# Side-chain requirements at a minibinder–epimerase interface

A protein surface that mixes acidic groups with prolines and aromatic rings poses a chemical problem: a binder must cover the nonpolar patches without leaving nearby charges buried and unpaired. The target here, dTDP-4-dehydrorhamnose 3,5-epimerase from Cytophagales, presented such a surface to a 63-residue minibinder with two contacting helices and a C-terminal tail.

Target sequence: MELKSTSLDGCFEVKLRSFEDHRGSLTKVFHQPTFADLNLPLSFPEEYFSISQKGVVRGLHFQVPPSSHAKSVTCISGSIFDVAVDLRKNSPTFGKHYTTVIDSRQPKLLFIPEGFAHGFMALEDHTIFLNRSTSVYDPECDAGIKWDSCGIIWPDIPPIVSEKDQNMPLLSMFNSPF

Starting binder: DRESKLHRLRLFIALFSGNLRQAVEGGHEESARGFAAFLRDKIDQYILTANGIEPEDNEADRS

Predicted complex (target, then binder):
Amino acid sequence: MELKSTSLDGCFEVKLRSFEDHRGSLTKVFHQPTFADLNLPLSFPEEYFSISQKGVVRGLHFQVPPSSHAKSVTCISGSIFDVAVDLRKNSPTFGKHYTTVIDSRQPKLLFIPEGFAHGFMALEDHTIFLNRSTSVYDPECDAGIKWDSCGIIWPDIPPIVSEKDQNMPLLSMFNSPF
Amino acid sequence: DRESKLHRLRLFIALFSGNLRQAVEGGHEESARGFAAFLRDKIDQYILTANGIEPEDNEADRS
Repeated sequence: MELKSTSLDGCFEVKLRSFEDHRGSLTKVFHQPTFADLNLPLSFPEEYFSISQKGVVRGLHFQVPPSSHAKSVTCISGSIFDVAVDLRKNSPTFGKHYTTVIDSRQPKLLFIPEGFAHGFMALEDHTIFLNRSTSVYDPECDAGIKWDSCGIIWPDIPPIVSEKDQNMPLLSMFNSPF
Repeated sequence: DRESKLHRLRLFIALFSGNLRQAVEGGHEESARGFAAFLRDKIDQYILTANGIEPEDNEADRS
């Protein structure tokens, strides 16, 4: 695994190593000794995946204190346009975003620290997104920012967005708890 | 536990009620609708939790 800085402090890309042979590949998405060497979190009490059709947008999501969390996210089948928005009000990059394509055929993950909103667009049908979080889902602290209110240039694909994600607050009026 | 849930919901509602008021008073209709929907969800959870009723969980909307 190899760590790469982004334009947002504490938000990192991690290039993953795949071991390939004639049958396919094996990719480690978490390895505790390697995460320790990279100064990344070692405990992720919750992990889940989702399957999305092309054009599905999920986000932008976060949990507010006291249940705030960091995330390690990747794409294990298909590809995603992945986004992170810095919501730390004292950050020099507050309100700025980082975007990247995570293609399952060139595996990497994005580490997203506490105080960020996260979301993605599935770029292919049957895209599998994998998420690990440093605290479990807390519906009392679950929150979000409207996905199209952050100046992000999304891929030109007709978006499919849940009613909940369509009705999130805009970034411009957001008083961040971070 | 129930009291911890109520505490977190009170913090959320207190934090964002000011945002809703400012958006409404400023005539920022789209922002006001967003904050209203946002608070409605937590107010509903608060009322159910205060009455000892477990709120319905909609985890399917997670990223």

All structures and effects on binding came from computation rather than experiment. Each step edited the best design so far, called the parent, and was compared with it.

## 1. Positions 45 and 57

The binder received arginine in place of Gln45, which grazed target Pro139 and Glu140, and asparagine in place of Asp57, which hydrogen-bonded to target Tyr137. The variant's predicted grip was far tighter, and it became the parent. Arg45 lay against Pro139 and formed a salt bridge with Glu140, while Asn57 rested on Tyr137 and Pro139. Both edits made the binder more positive, plausibly suiting this acidic loop.

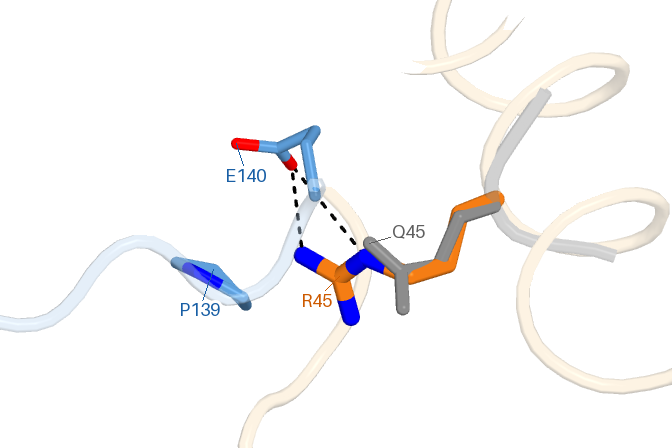
Arginine in place of Gln45 near target Pro139 and Glu140, with the old side chain gray, the new one orange and target residues blue. Here and below, any dashes link polar atoms that lie close in one sampled model; the discussion ignores those that don't recur across predictions.

## 2. Positions 12 and 23

This step put tyrosine in place of Phe12, which contacted target Val64, Cys141 and Ala143, and isoleucine in place of Ala23, which grazed target Met173. With these edits, predicted binding fell sharply. The complex could not be modelled reliably. Either larger side chain might have caused crowding.

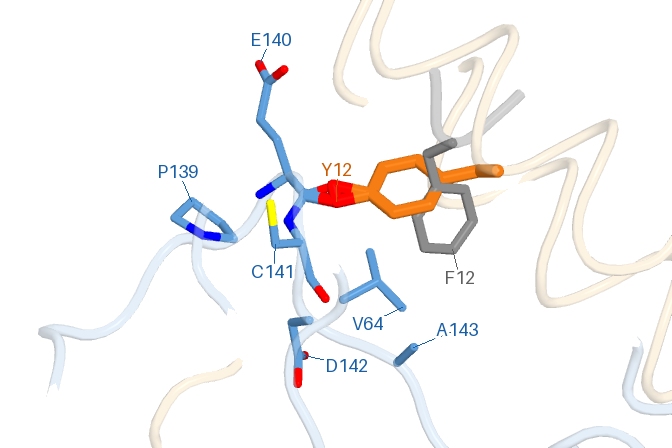
Tyrosine in place of Phe12, with target Val64, Cys141 and Ala143.

## 3. Position 63

Tryptophan went in place of Ser63, which touched target Arg58 and His61 and hydrogen-bonded through its backbone to target Tyr48 and His61. The target was predicted to find this variant a looser partner. Trp63 met target Ser50 and Arg58, its backbone now bonding to Arg58, while binder Asn57, Ala60 and Arg62 lost contacts. The bulky indole probably displaced the tail.

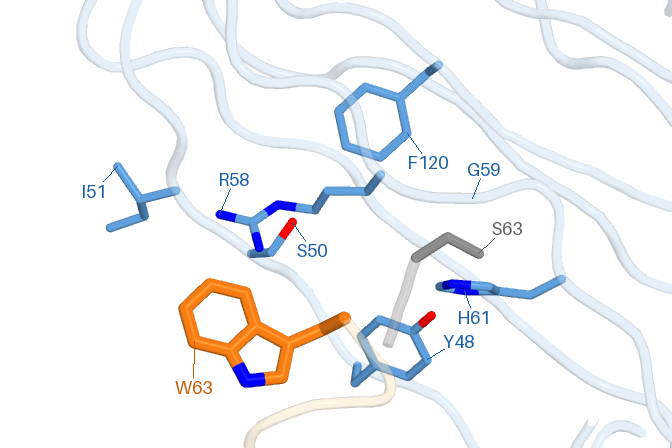
Tryptophan in place of Ser63, with target Tyr48, Ser50, Arg58 and His61.

## 4. Positions 23 and 38

The edits were glycine in place of Ala23, which skimmed target Met173, and leucine in place of Phe38, which covered target Ala143, Gly144, Met168 and Pro169. What happened to computed binding was that it stayed roughly put. Gly23 made no lasting contact, while Leu38 still reached Ala143 and Pro169, perhaps preserving enough nonpolar coverage.

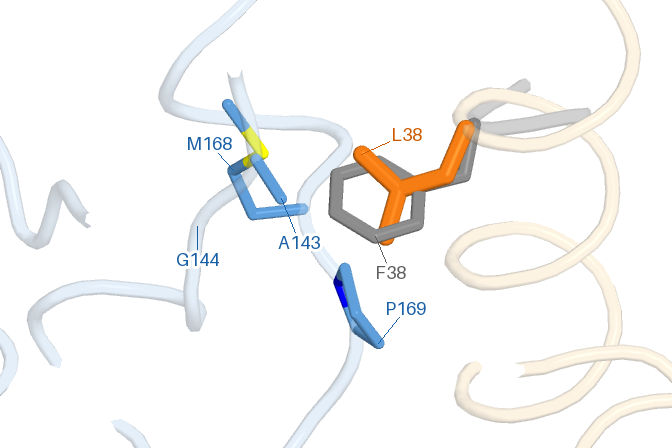
Leucine in place of Phe38, with target Ala143, Gly144, Met168 and Pro169.

## 5. Position 59

Leucine was tried in place of Glu59, which rested on target Tyr137. The variant's modelled grip was far looser. Leu59 still touched Tyr137, while binder Arg8 lost packing against target Asp138 and Cys141 and other contacts shifted. The local contact did not explain the loss, although a carboxylate may suit the tail better than a hydrocarbon.

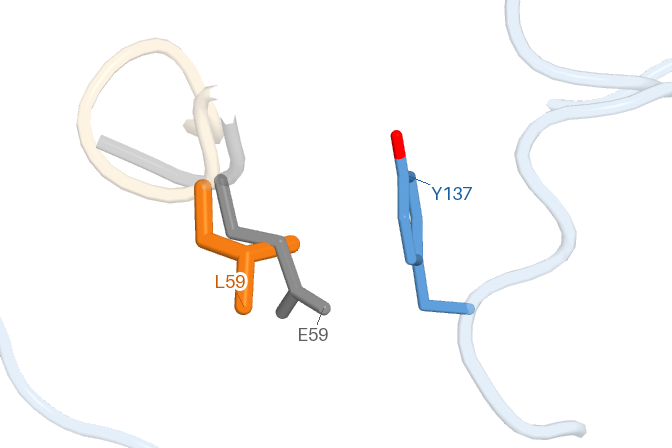
Leucine in place of Glu59, with target Tyr137.

## 6. Positions 5 and 57

This step combined arginine in place of Lys5, which lay against target Glu140, with aspartate in place of Asn57, which contacted target Tyr137 and Pro139. With both made, predicted binding dropped steeply. Asp57 kept those neighbours, but Arg5 had no persistent partner, and binder Arg8, Leu9 and Phe12 lost contacts. The first helix may have been unsettled, though this pair could not separate the causes.

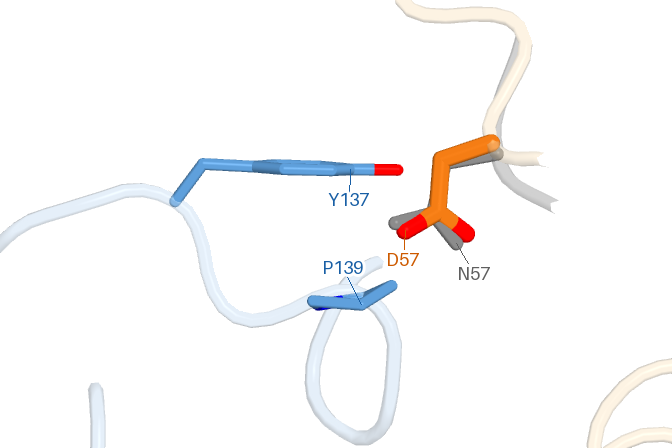
Aspartate in place of Asn57, with target Tyr137 and Pro139.

## 7. Position 23

Glutamate went in place of Ala23, which only brushed target Met173. The target was expected to find this binder a far looser partner. No dependable bound arrangement emerged. Since a glycine-containing variant had been tolerated and an isoleucine-containing one had not, the position probably had little room; burying a charge could have added to the cost.

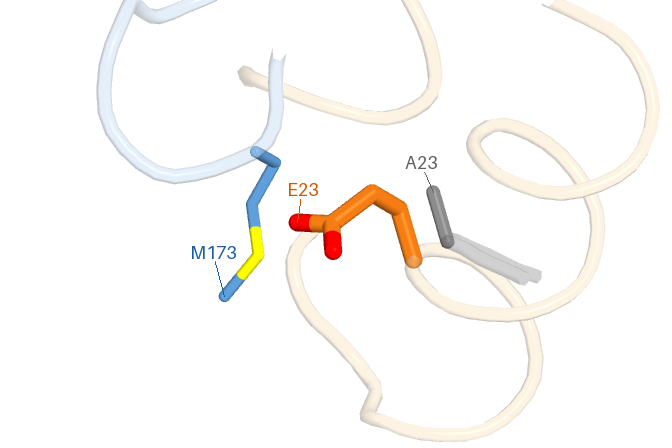
Glutamate in place of Ala23, with target Met173.

## 8. Position 57

Aspartate in place of Asn57, the neighbour of target Tyr137 and Pro139, was next tested alone. Computed binding stayed about where it was. Asp57 retained only the Pro139 contact. The apparent indifference to charge here pointed to Arg45 as the main source of the gain in step 1, and to Arg5 for the loss in step 6.

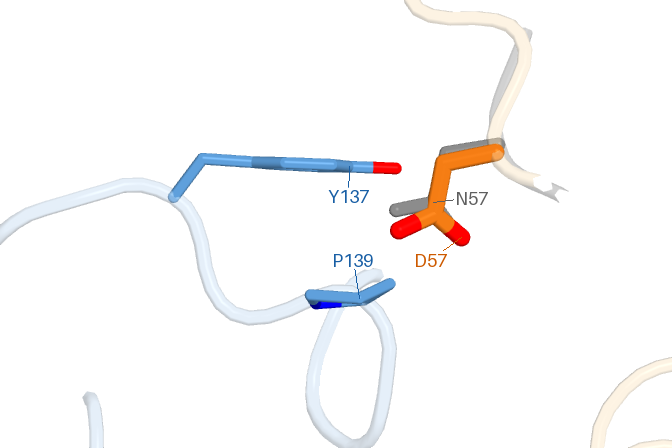
Aspartate in place of Asn57, beside target Tyr137 and Pro139.

## 9. Position 12

Serine was introduced in place of Phe12, whose ring lay on target Val64, Cys141 and Ala143. This variant's predicted grip was tighter, and it became the parent. Ser12 hydrogen-bonded to the backbone of target Glu140. Binder Leu15 reached Val64, and binder Phe16 traded target Val64 and Phe174 for Ala143, although Arg45 lost its salt bridge. A small hydroxyl side chain probably suited the target's backbone better than a ring and let the helix resettle.

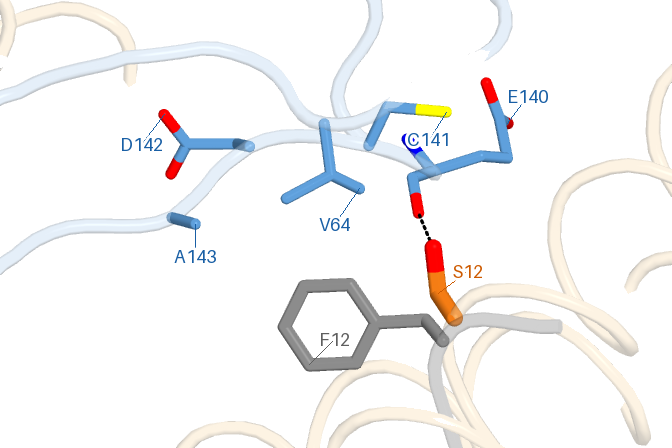
Serine in place of Phe12, with target Val64, Glu140, Cys141 and Ala143.

## 10. Position 8

Histidine went in place of Arg8, which contacted target Pro66 and Cys141 and formed salt bridges with target Asp138 and Glu140. With this edit, predicted binding held roughly steady. His8 kept Pro66 and Cys141 and hydrogen-bonded to Asp138, which may have offset the lost ion pairs.

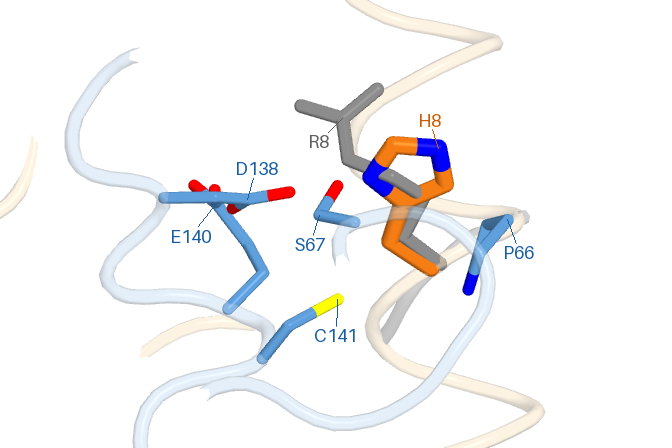
Histidine in place of Arg8, with target Pro66, Asp138, Glu140 and Cys141.

## 11. Position 11

The edit was methionine in place of Leu11, which scarcely reached target Pro66. In the model, the target found an essentially unchanged partner. Met11 settled against Pro66, but this contact was presumably too peripheral to matter.

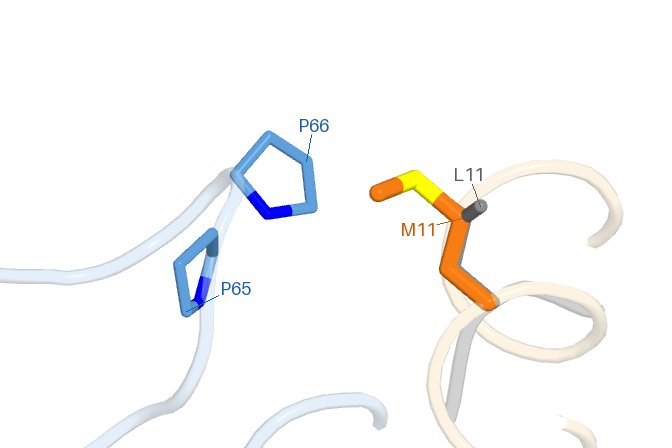
Methionine in place of Leu11, with target Pro65 and Pro66.

## 12. Position 22

Alanine was tested in place of Gln22, which grazed target Asn175. Predicted binding stayed much the same. Ala22 lightly touched target Met173 and Asn175, and the deleted amide had apparently contributed little.

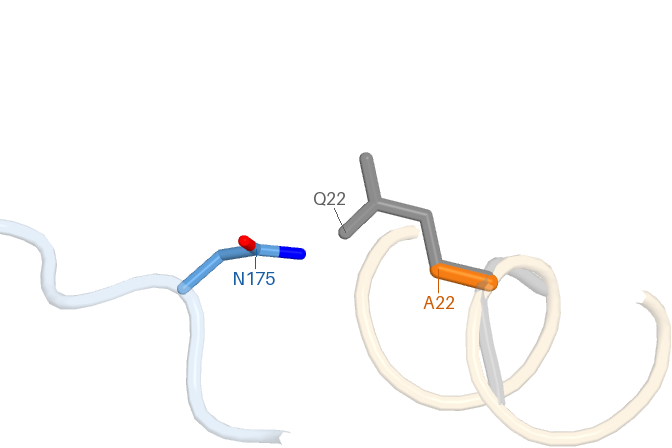
Alanine in place of Gln22, with target Asn175.

## 13. Positions 9 and 62

The binder received methionine in place of Leu9, which touched target Glu140, and valine in place of Arg62, which paired with target Glu46 and lay on target Tyr48 and Tyr137. The variant's computed grip was far looser. Both new residues kept the packing, but the Glu46 salt bridge vanished, as did those from binder Arg8 to Glu140 and binder Glu30 to target Lys146. Arg45 regained its own. Losing the charge at 62 was a plausible cause, though not an isolated one.

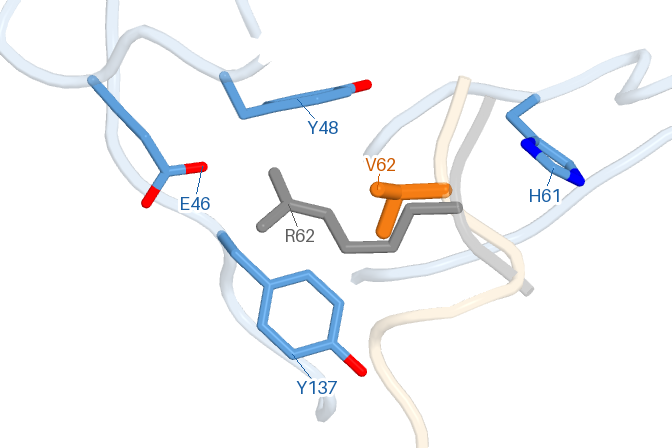
Valine in place of Arg62, with target Glu46, Tyr48 and Tyr137.

## 14. Position 35

Tryptophan went in place of Phe35, which covered target Pro169, Met173 and Phe174. With this edit, modelled binding hardly moved. Trp35 kept Pro169 and Phe174 but not Met173, whose backbone gained a hydrogen bond from binder Gln22. Gains and losses seemingly balanced.

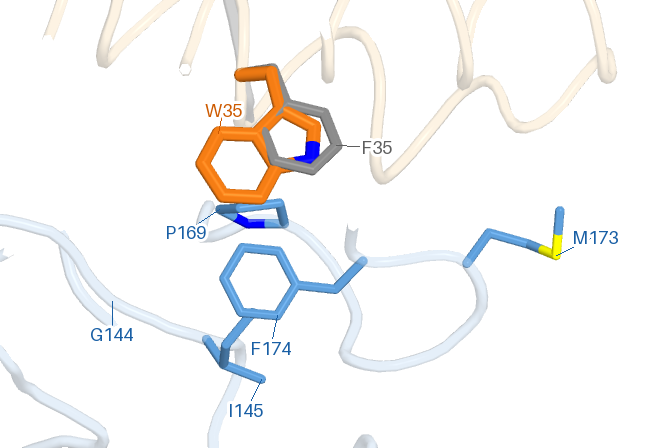
Tryptophan in place of Phe35, with target Pro169, Met173 and Phe174.

## 15. Positions 22 and 26

This step put glutamate in place of Gln22, which brushed target Asn175, and alanine in place of Gly26, which had no consistent contact. The target was predicted to find much the same partner. Both new residues skimmed target Met173, and Glu22 also Asn175, probably too lightly to matter.

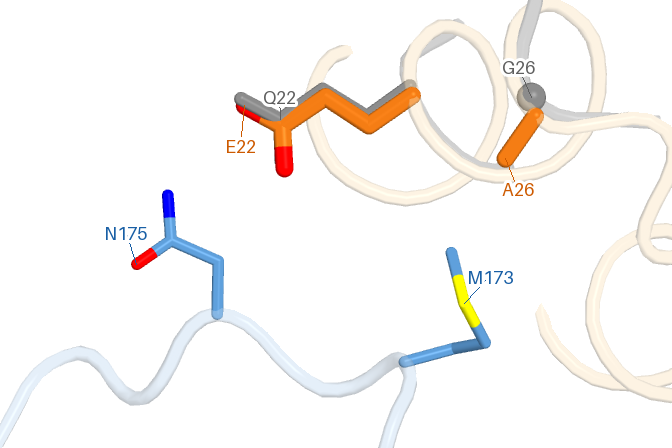
Glutamate in place of Gln22 and alanine in place of Gly26, with target Met173 and Asn175.

## 16. Positions 35 and 62

Leucine in place of Phe35, which lay on target Pro169, Met173 and Phe174, accompanied valine in place of Arg62, the partner of target Glu46, Tyr48 and Tyr137. What followed was a large fall in predicted binding. Leu35 reached only Pro169, and Val62 kept the tyrosines without the salt bridge. The parallel with step 13 implicated valine, although reduced coverage at 35 could also have contributed.

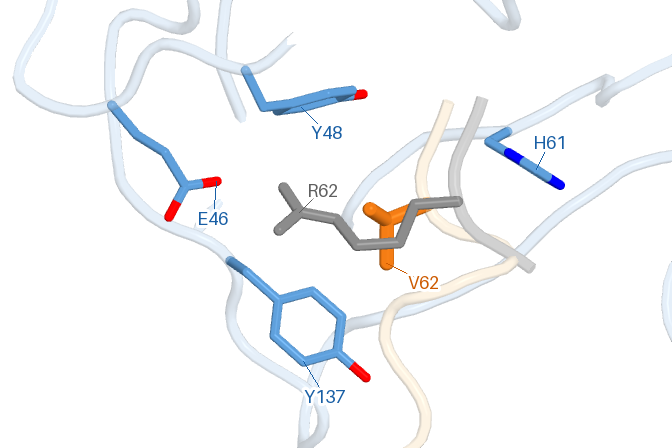
Valine in place of Arg62, beside target Glu46, Tyr48 and Tyr137.

## What the predictions favored

The best design came from step 9 and carried arginine in place of Gln45, asparagine in place of Asp57 and serine in place of Phe12. Its predicted binding was far better than that of the start, and its interface was modelled with confidence.

Final binder: DRESKLHRLRLSIALFSGNLRQAVEGGHEESARGFAAFLRDKIDRYILTANGIEPENNEADRS

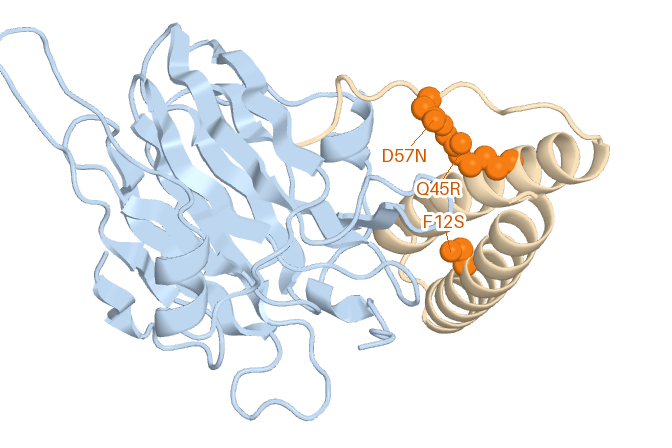
The final complex, with the target pale blue, the binder pale orange and side chains that differ from the start as orange spheres.

Around the target's acidic loop at Asp138 to Asp142, the predictions favored basic and polar binder residues: arginine at 45, apparently lysine rather than arginine at 5, and a small hydrogen-bonding serine at 12. Position 8 accepted arginine or histidine, and 57 asparagine or aspartate. The nonpolar patch around target Pro169 was served by phenylalanine or tryptophan at binder position 35 and phenylalanine or leucine at 38. In the binder's tail, the models preferred Glu59, a compact Ser63 and, probably, Arg62 facing target Glu46.

Binder positions 11, 22 and 26 tolerated the edits tried. The predictions argued against glutamate at 23, leucine at 59 and tryptophan at 63. Valine at 62, arginine at 5, tyrosine at 12 and isoleucine at 23 also seemed best avoided, although each was tested only alongside another edit.